# Substitutions in a minibinder against a Nitrosomonas phage tail protein

The starting design was a 66-residue minibinder with two helices, modelled against a phage tail protein domain-containing protein from Nitrosomonas (possibly just one domain of it).

Target sequence: MKHQELRQLLPEIFRRTDQPGSPLHALLQGMEILSEPAETILQQLPVYFNPYTAPENFLPFLASWVDLDRFFSTAPGPAVTETEFLQLLDSGRLRELIIAATRLSKLRGTTAGLQLFLEIATGIKGFTVDENVLQENNDVIPFHIKISAPKTAQRYQVLIERIVTQEKPVYVTHYLEFSP

Starting binder: SELELFQAMYRVLEERQRIAKQMLANAQRDGNDDAAEMYQAVLDKVNMMMEQMRGFIAEAEREEAQ

Backbone model:
Amino acid sequence: MKHQELRQLLPEIFRRTDQPGSPLHALLQGMEILSEPAETILQQLPVYFNPYTAPENFLPFLASWVDLDRFFSTAPGPAVTETEFLQLLDSGRLRELIIAATRLSKLRGTTAGLQLFLEIATGIKGFTVDENVLQENNDVIPFHIKISAPKTAQRYQVLIERIVTQEKPVYVTHYLEFSP
Amino acid sequence: SELELFQAMYRVLEERQRIAKQMLANAQRDGNDDAAEMYQAVLDKVNMMMEQMRGFIAEAEREEAQ
């Protein structure tokens, strides 16, 4: 069944969330190879497509569908299993990240995208990302970013380091500091 | 049912696996090491998702048997 045909069978609120990079869009694209999904499948789709209603144990799978799984796989630094990552990130924050997946995907590779990611993952605003850190000779340090976090975010230091490490290019170095 | 949904999702993953294997083989045949590394990562992700879905299917099968 084509994406548009599947889309028309969903309640209107779910159709409004069907945008490129959204959980609904990613799942509908994958399901286009289904020729005639049973009515029971169509009744279950809104439950699993809405990150607020999806069962908690399904959230890591749903995140993989929208390409947020990079936090579960092998990455630079210490290995972190899916279970260990979920201990760092509250399930409610994971739901919010999945909802924002479209915007995060469009902004990936930008300082605005990294800032938004940190704000959603921690629930704290006030992060800044500086690509123009100066050396003593006033030249910009190449391939280096400085992340300034508010003091209230200090308890999330491990999560913040994980996110920054995964969201920056491997060849970019970073420095994280917290406001006094 | 949940079982029917999970089985449908597994069939989607099987198709993604087939495509990833094909793309990996093409990259290896062409000597494109960067592409091969990328498609190996894609294949590893799909295999992980298939394993997760098998767990969901097994649980749903146990529930329907009761």
């Amino acid at each position: 069944m084509k994406h548009q045909e599947l889309r028309q069978l969903l309640p209107e609120i779910f159709r409004r969330t069907d945008q490129p990079g959204s959980p609904l869009h990613a799942l509908l694209q994958g399901m286009e190879i289904l020729s005639e999904p049973a009515e029971t499948i169509l009744q279950q789709l809104p439950v699993y497509f809405n990150p607020y209603t999806a069962p908690e144990n399904f959230l890591p799978f749903l995140a993989s569908w929208v390409d947020l799984d990079r936090f579960f796989s092998t990455a630079p630094g210490p290995a972190v299993t899916e279970t260990e990552f979920l201990q760092l990130l509250d399930s409610g924050r994971l739901r919010e990240l999945i909802i924002a997946a479209t915007r995060l995907s469009k902004l990936r590779g930008t300082t605005a995208g990294l800032q938004l990611f940190l704000e959603i993952a921690t629930g704290i605003k006030g992060f800044t990302v500086d690509e123009n850190v100066l050396q003593e000779n006033n030249d910009v340090i190449p391939f280096h970013i400085k992340i300034s976090a508010p003091k209230t975010a200090q308890r999330y230091q491990v999560l913040i380091e994980r996110i920054v490490t995964q969201e920056k290019p491997v060849y970019v170095t970073h420095y994280l500091e917290f406001s006094p | 049912s949940e079982l029917e949904l999970f089985q449908a999702m597994y069939r989607v993953l099987e198709e993604r696996q087939r495509i990833a294997k094909q793309m990996l083989a093409n990259a290896q045949r062409d000597g494109n090491d960067d592409a091969a590394e990328m498609y190996q990562a894609v294949l590893d992700k799909v295999n992980m998702m298939m394993e997760q879905m098998r767990g969901f299917i097994a649980e749903a099968e146990r529930e329907e048997a009761q």

On the binder's first helix, Leu5 and Phe6 lay against target Tyr48, while Met9 reached target Phe58, Phe61 and Trp65. On the second, Met49, Gln52 and Met53 gathered around target Phe61, and Lys45 formed salt bridges with target Asp67 and Asp69.

All structures and binding outcomes here came from computational prediction, not measurement. Each design was compared with its parent, the best design up to that point. Substitutions are always in the binder.

## Ala8→Val and Gln52→Met

With Ala8→Val and Gln52→Met, predicted affinity was higher. Position 8, in the first helix, only grazed the target with either side chain. In the second helix, Gln52 had rested on target Phe61, and methionine kept that contact while adding target Pro60. A flexible nonpolar chain plausibly suits those rings better than an amide, though neither substitution was tested alone. Both were carried forward.

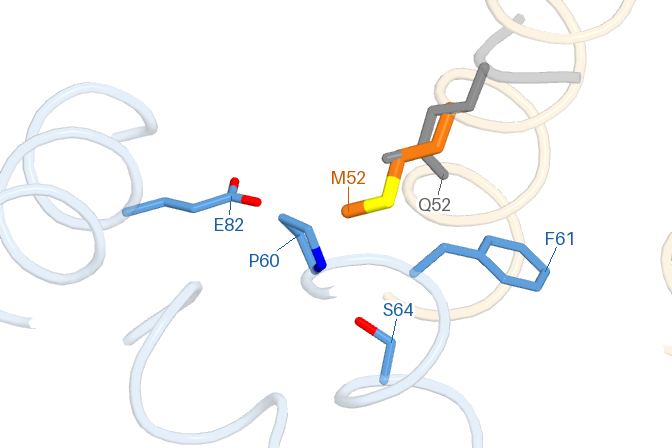
Gln52→Met near target Pro60 and Phe61, with the old side chain in gray, the new one in orange and target residues in blue. In every panel, a dashed line is a polar contact in that particular model; a bond that most other predictions lack is treated as absent in the text.

## Glu2→Asn and Phe56→Asn

The calculation strongly disfavored Glu2→Asn with Phe56→Asn, and gave no reliable binding pose. In the parent, Glu2 hydrogen-bonded to target Tyr48 from the N-terminal loop, and Phe56 lay against target Asn57 and Phe58. Asparagine has less reach than glutamate and none of phenylalanine's aromatic surface, so either end of the interface could have suffered. The parent was kept.

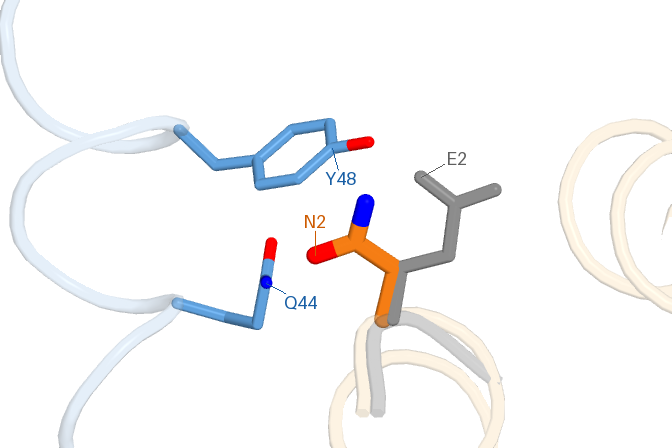
Glu2→Asn beside target Gln44 and Tyr48, with the variant laid onto the parent's pose.

## Glu2→Asp and Phe6→Met

Predicted affinity was much lower for Glu2→Asp with Phe6→Met, and the binder could not be placed with confidence. Both original residues touched target Tyr48, and Phe6 also met target Phe58. Aspartate keeps the charge on a shorter arm, while methionine stays hydrophobic but lacks a ring. Reach or shape may therefore have mattered here. Neither substitution was retained.

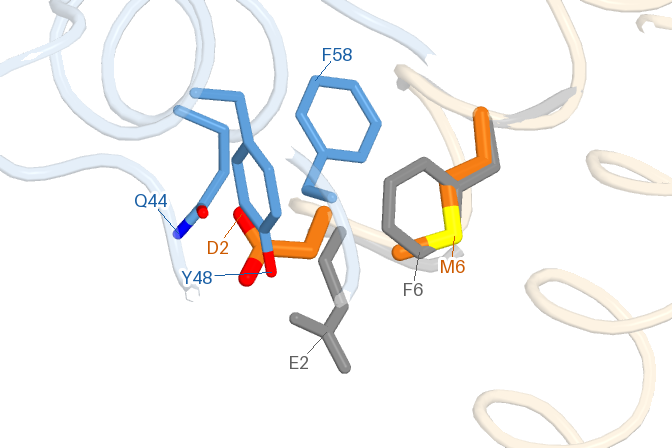
Glu2→Asp and Phe6→Met near target Gln44, Tyr48 and Phe58, overlaid on the parent's pose.

## Glu4→Phe and Ile19→Thr

Glu4→Phe together with Ile19→Thr was favored by the calculation. Phe4 gave up glutamate's hydrogen bond to target Thr40 but stayed against target Ile41. Position 19, further along the first helix, had no consistent target contact before or after. Binder Ser1 moved its backbone hydrogen bond from target Thr40 to Gln44, and binder Met9 lost target Phe58 and Phe61. A nonpolar neighbor could suit Ile41, but these contacts did not clearly explain the gain. This design became the parent.

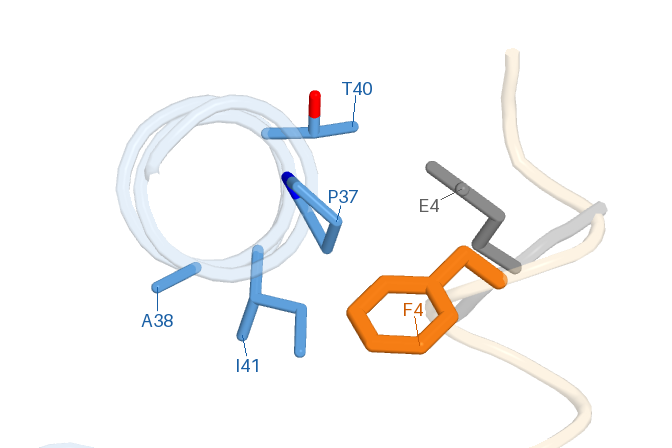
Glu4→Phe near target Pro37, Thr40 and Ile41.

## Val42→Met

On its own, Val42→Met raised predicted affinity. Neither side chain made a lasting target contact from this spot in the second helix, although binder Arg11 newly touched target Leu34. Methionine generally suits a helix better than β-branched valine, so the benefit may have been indirect. Met42 was carried forward.

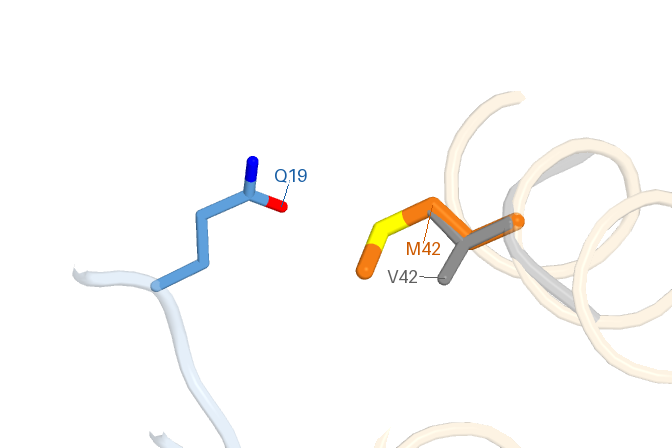
Val42→Met near target Gln19, with the old binder laid onto the new pose.

## Met9→Leu and Asn32→Asp

Predicted affinity rose with Met9→Leu and Asn32→Asp. Met9 had touched target Phe49 and Trp65, and leucine kept only Phe49. Position 32, in the binder's connecting loop, stayed clear of the target. Elsewhere, binder Arg16 gained a hydrogen bond to target Gln19, and binder Met42 reached target Pro20. The compact leucine may have let the helices settle differently, but the credit could not be divided. Both substitutions joined the parent.

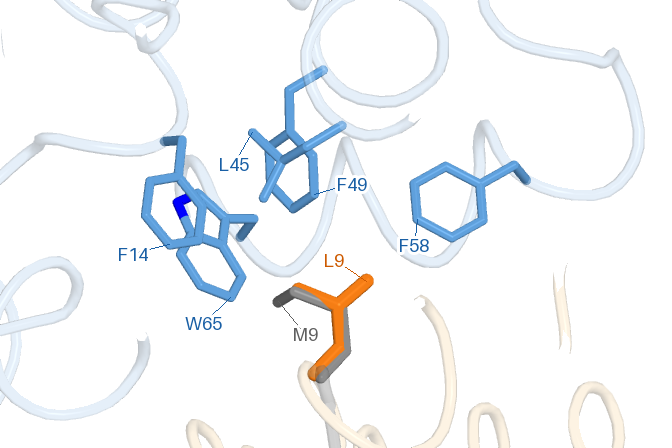
Met9→Leu among target Phe14, Leu45, Phe49, Phe58 and Trp65.

## Leu9→Tyr

Leu9→Tyr was heavily disfavored by the calculation, leaving no trustworthy pose. Leucine had sat against target Phe49 in a hydrophobic part of the site. Since both methionine and leucine had been accommodated, tyrosine's rigid ring was probably too bulky, or its hydroxyl too costly to bury. Leu9 stayed.

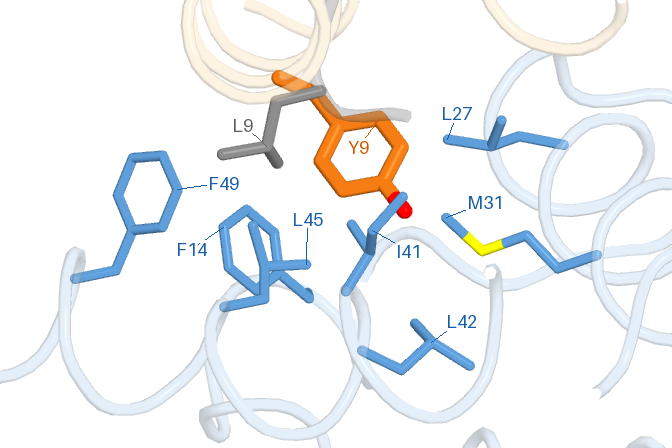
Leu9→Tyr with target Phe14, Leu27, Met31, Leu45 and Phe49.

## Leu13→Ile and Arg16→Tyr

Combining Leu13→Ile with Arg16→Tyr sent predicted affinity sharply lower, and the pose became uncertain. In the parent's first helix, Leu13 met target Phe61 and Arg16 hydrogen-bonded to target Gln19. Isoleucine branches closer to the backbone than leucine, and tyrosine cannot copy arginine's flexible, charged reach. Either could have spoiled the fit, and both were discarded.

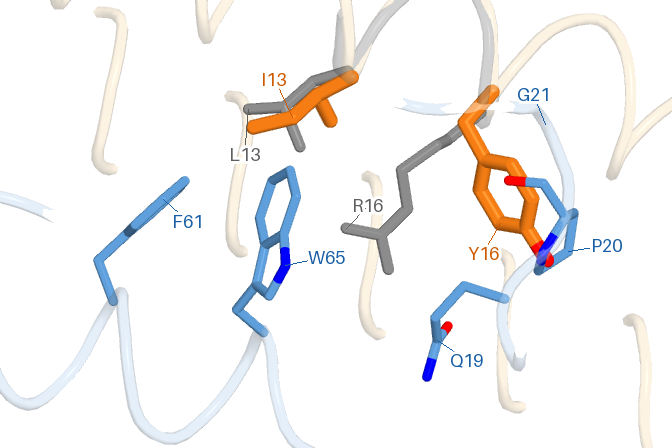
Leu13→Ile and Arg16→Tyr near target Gln19, Pro20, Phe61 and Trp65, overlaid on the parent's pose.

## Phe4→Gly

Phe4→Gly left predicted affinity essentially unchanged. By then the ring was touching target Leu34, Glu36, Thr40 and Ile41, whereas glycine merely brushed Ile41. Binder Arg16 and Thr19 also lost packing against target Gln19 and Gly21, respectively. The ring's broad contact thus seemed dispensable, suggesting that the earlier gain came from removing Glu4 or introducing Thr19. With no improvement, the parent kept Phe4.

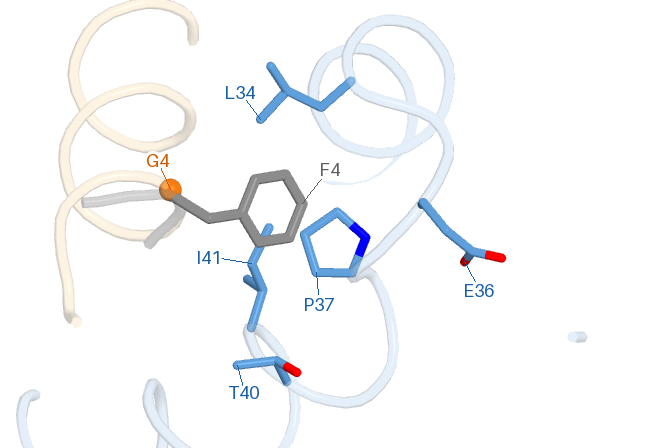
Phe4→Gly beside target Leu34, Glu36, Thr40 and Ile41.

## Leu5→Tyr and Arg11→Met

The design with Leu5→Tyr and Arg11→Met had far lower predicted affinity and no dependable pose. Leu5 had nestled among target Gln44, Leu45 and Tyr48, where a larger ring might not fit. Arg11 had lain along target Gly30 and Ile33, and methionine would preserve much of its nonpolar length but remove its charge. The two effects could not be separated, and the parent stood.

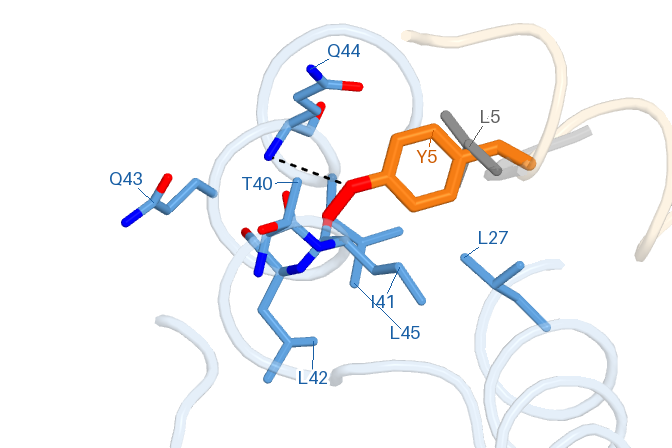
Leu5→Tyr with target Ile41, Gln44 and Leu45.

## Leu5→Met and Lys45→Gln

Leu5→Met with Lys45→Gln was strongly disfavored, and the calculation settled on no convincing pose. Neutral glutamine cannot make Lys45's salt bridges to target Asp67 and Asp69, which offers one likely explanation. However, unbranched methionine may also have filled Leu5's place beside target Leu45 and Tyr48 less well. Both were dropped.

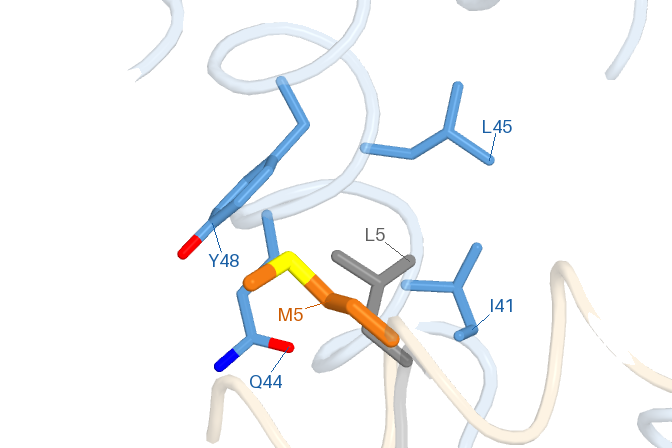
Leu5→Met near target Gln44, Leu45 and Tyr48, with the variant laid onto the parent's pose.

## Met49→Gln and Phe56→Thr

Predicted affinity fell steeply with Met49→Gln and Phe56→Thr. Met49 had covered target Phe61, Ser64 and Trp65. Glutamine stayed against Trp65 and hydrogen-bonded to Ser64, but lost Phe61. Threonine kept none of Phe56's contacts with target Asn57, Phe58 and Phe61. Binder Arg16 also let go of target Gln19.

The new hydrogen bond, along with contacts from binder Leu9 to target Phe58 and binder Met52 to target Phe72, apparently could not offset these losses, particularly the nonpolar cover over Phe61. The parent was retained.

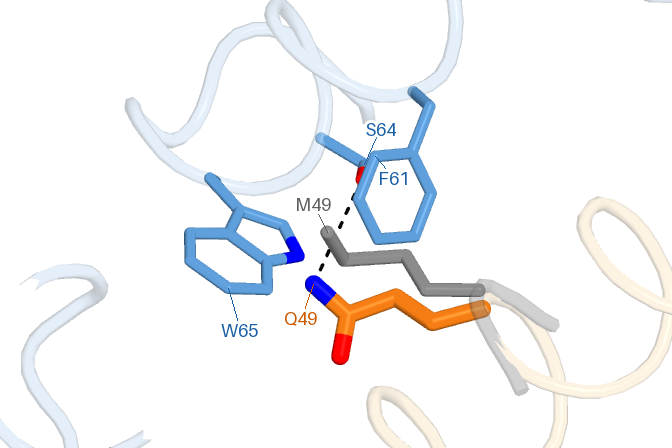
Met49→Gln against target Phe61, Ser64 and Trp65.

## Leu13→Thr and Ala20→Asn

The calculation weighed heavily against Leu13→Thr with Ala20→Asn. The shorter threonine scarcely reached target Phe61, and Asn20 lost alanine's faint contact with target Pro20. Binder Leu9 gained target Phe58, but binder Phe4, Leu5 and Val8 each lost some packing, suggesting that the first helix had shifted. Both replacements tried for Leu13 were β-branched, which may fit poorly here, though neither came alone. The parent was unchanged.

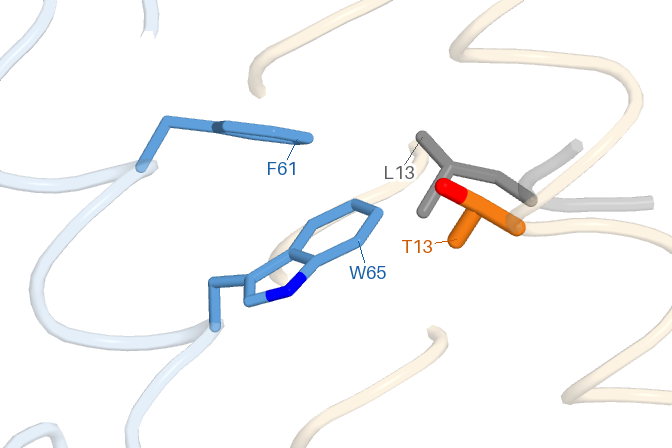
Leu13→Thr beside target Phe61 and Trp65.

## Leu5→Tyr and Val12→Phe

Pairing Leu5→Tyr with Val12→Phe gave much lower predicted affinity, without a credible pose. Val12 had sat against target Ala26 and Leu27, and Leu5 against target Gln44, Leu45 and Tyr48. Larger rings at these positions could hold the first helix away from the target. Tyr5 had now been disfavored with different partners, which made it suspect without clearing Phe12. Neither was adopted.

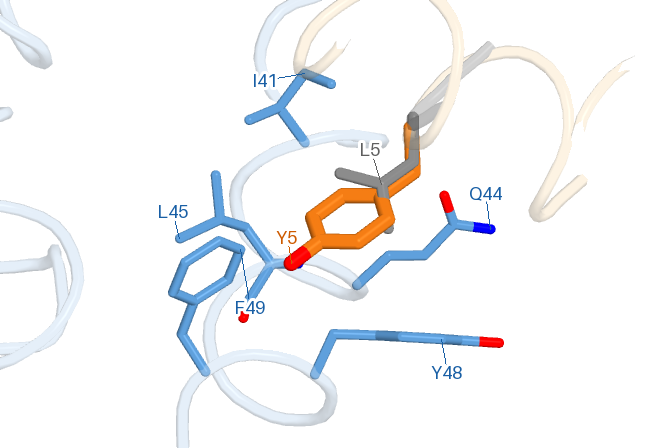
Leu5→Tyr near target Gln44, Leu45, Tyr48 and Phe49, overlaid on the parent's pose.

## Met52→Pro

Met52→Pro was strongly disfavored by the calculation and yielded no reliable pose. Methionine had spanned target Pro60 and Phe61. Proline is shorter and lacks the backbone NH needed for helical hydrogen bonding, so it probably distorted the helix that also carried Met49, Met53 and Phe56. Met52 was kept.

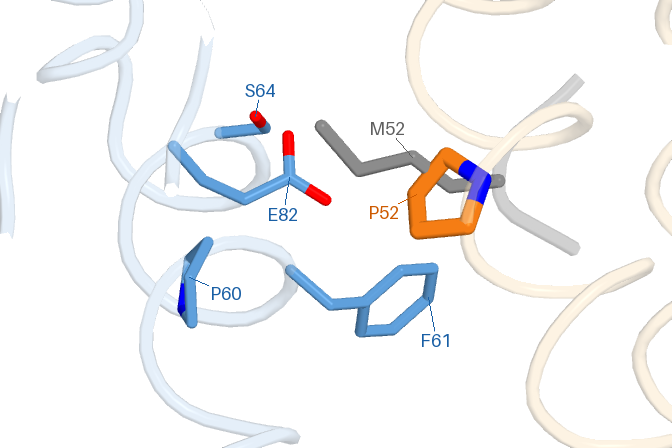
Met52→Pro near target Pro60, Phe61 and Ser64.

## The best design

The best design carried Glu4→Phe, Ala8→Val, Met9→Leu, Ile19→Thr, Asn32→Asp, Val42→Met and Gln52→Met. Its predicted affinity was far higher than the starting design's, and its interface was modelled with confidence.

Final binder: SELFLFQVLYRVLEERQRTAKQMLANAQRDGDDDAAEMYQAMLDKVNMMMEMMRGFIAEAEREEAQ

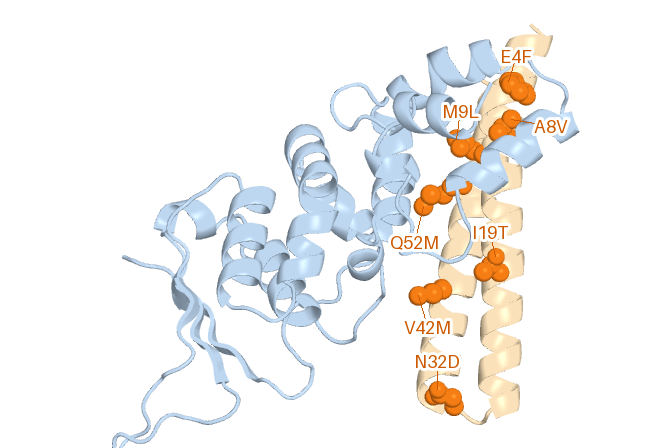
The final complex, with the target in pale blue, the binder in pale orange and side chains that differ from the start as orange spheres.

## What this target wants from a binder

The predictions favored nonpolar cover over the target's aromatic residues. Binder Leu13, Met49, Met52, Met53 and Phe56 surrounded target Phe61, Phe6 met target Tyr48 and Phe58, and Leu9 met target Phe49. Along the first helix, the favored designs had modest aliphatic side chains at positions 5, 8, 9 and 12, while position 4 accepted phenylalanine or glycine.

Around that core, they kept a positive Lys45 facing target Asp67 and Asp69, a long Glu2 beside target Tyr48, and Arg16 within hydrogen-bonding reach of target Gln19. Methionine was preferred to valine at binder position 42.

The clearest things to avoid, according to the predictions, were tyrosine at binder position 9 and proline at 52. Designs were also disfavored when they put rings at 5 or 12, β-branched residues at 13, or polar residues at 49 or 56, or removed the charge at 45. Those results came from paired substitutions, so they were less certain for any single position.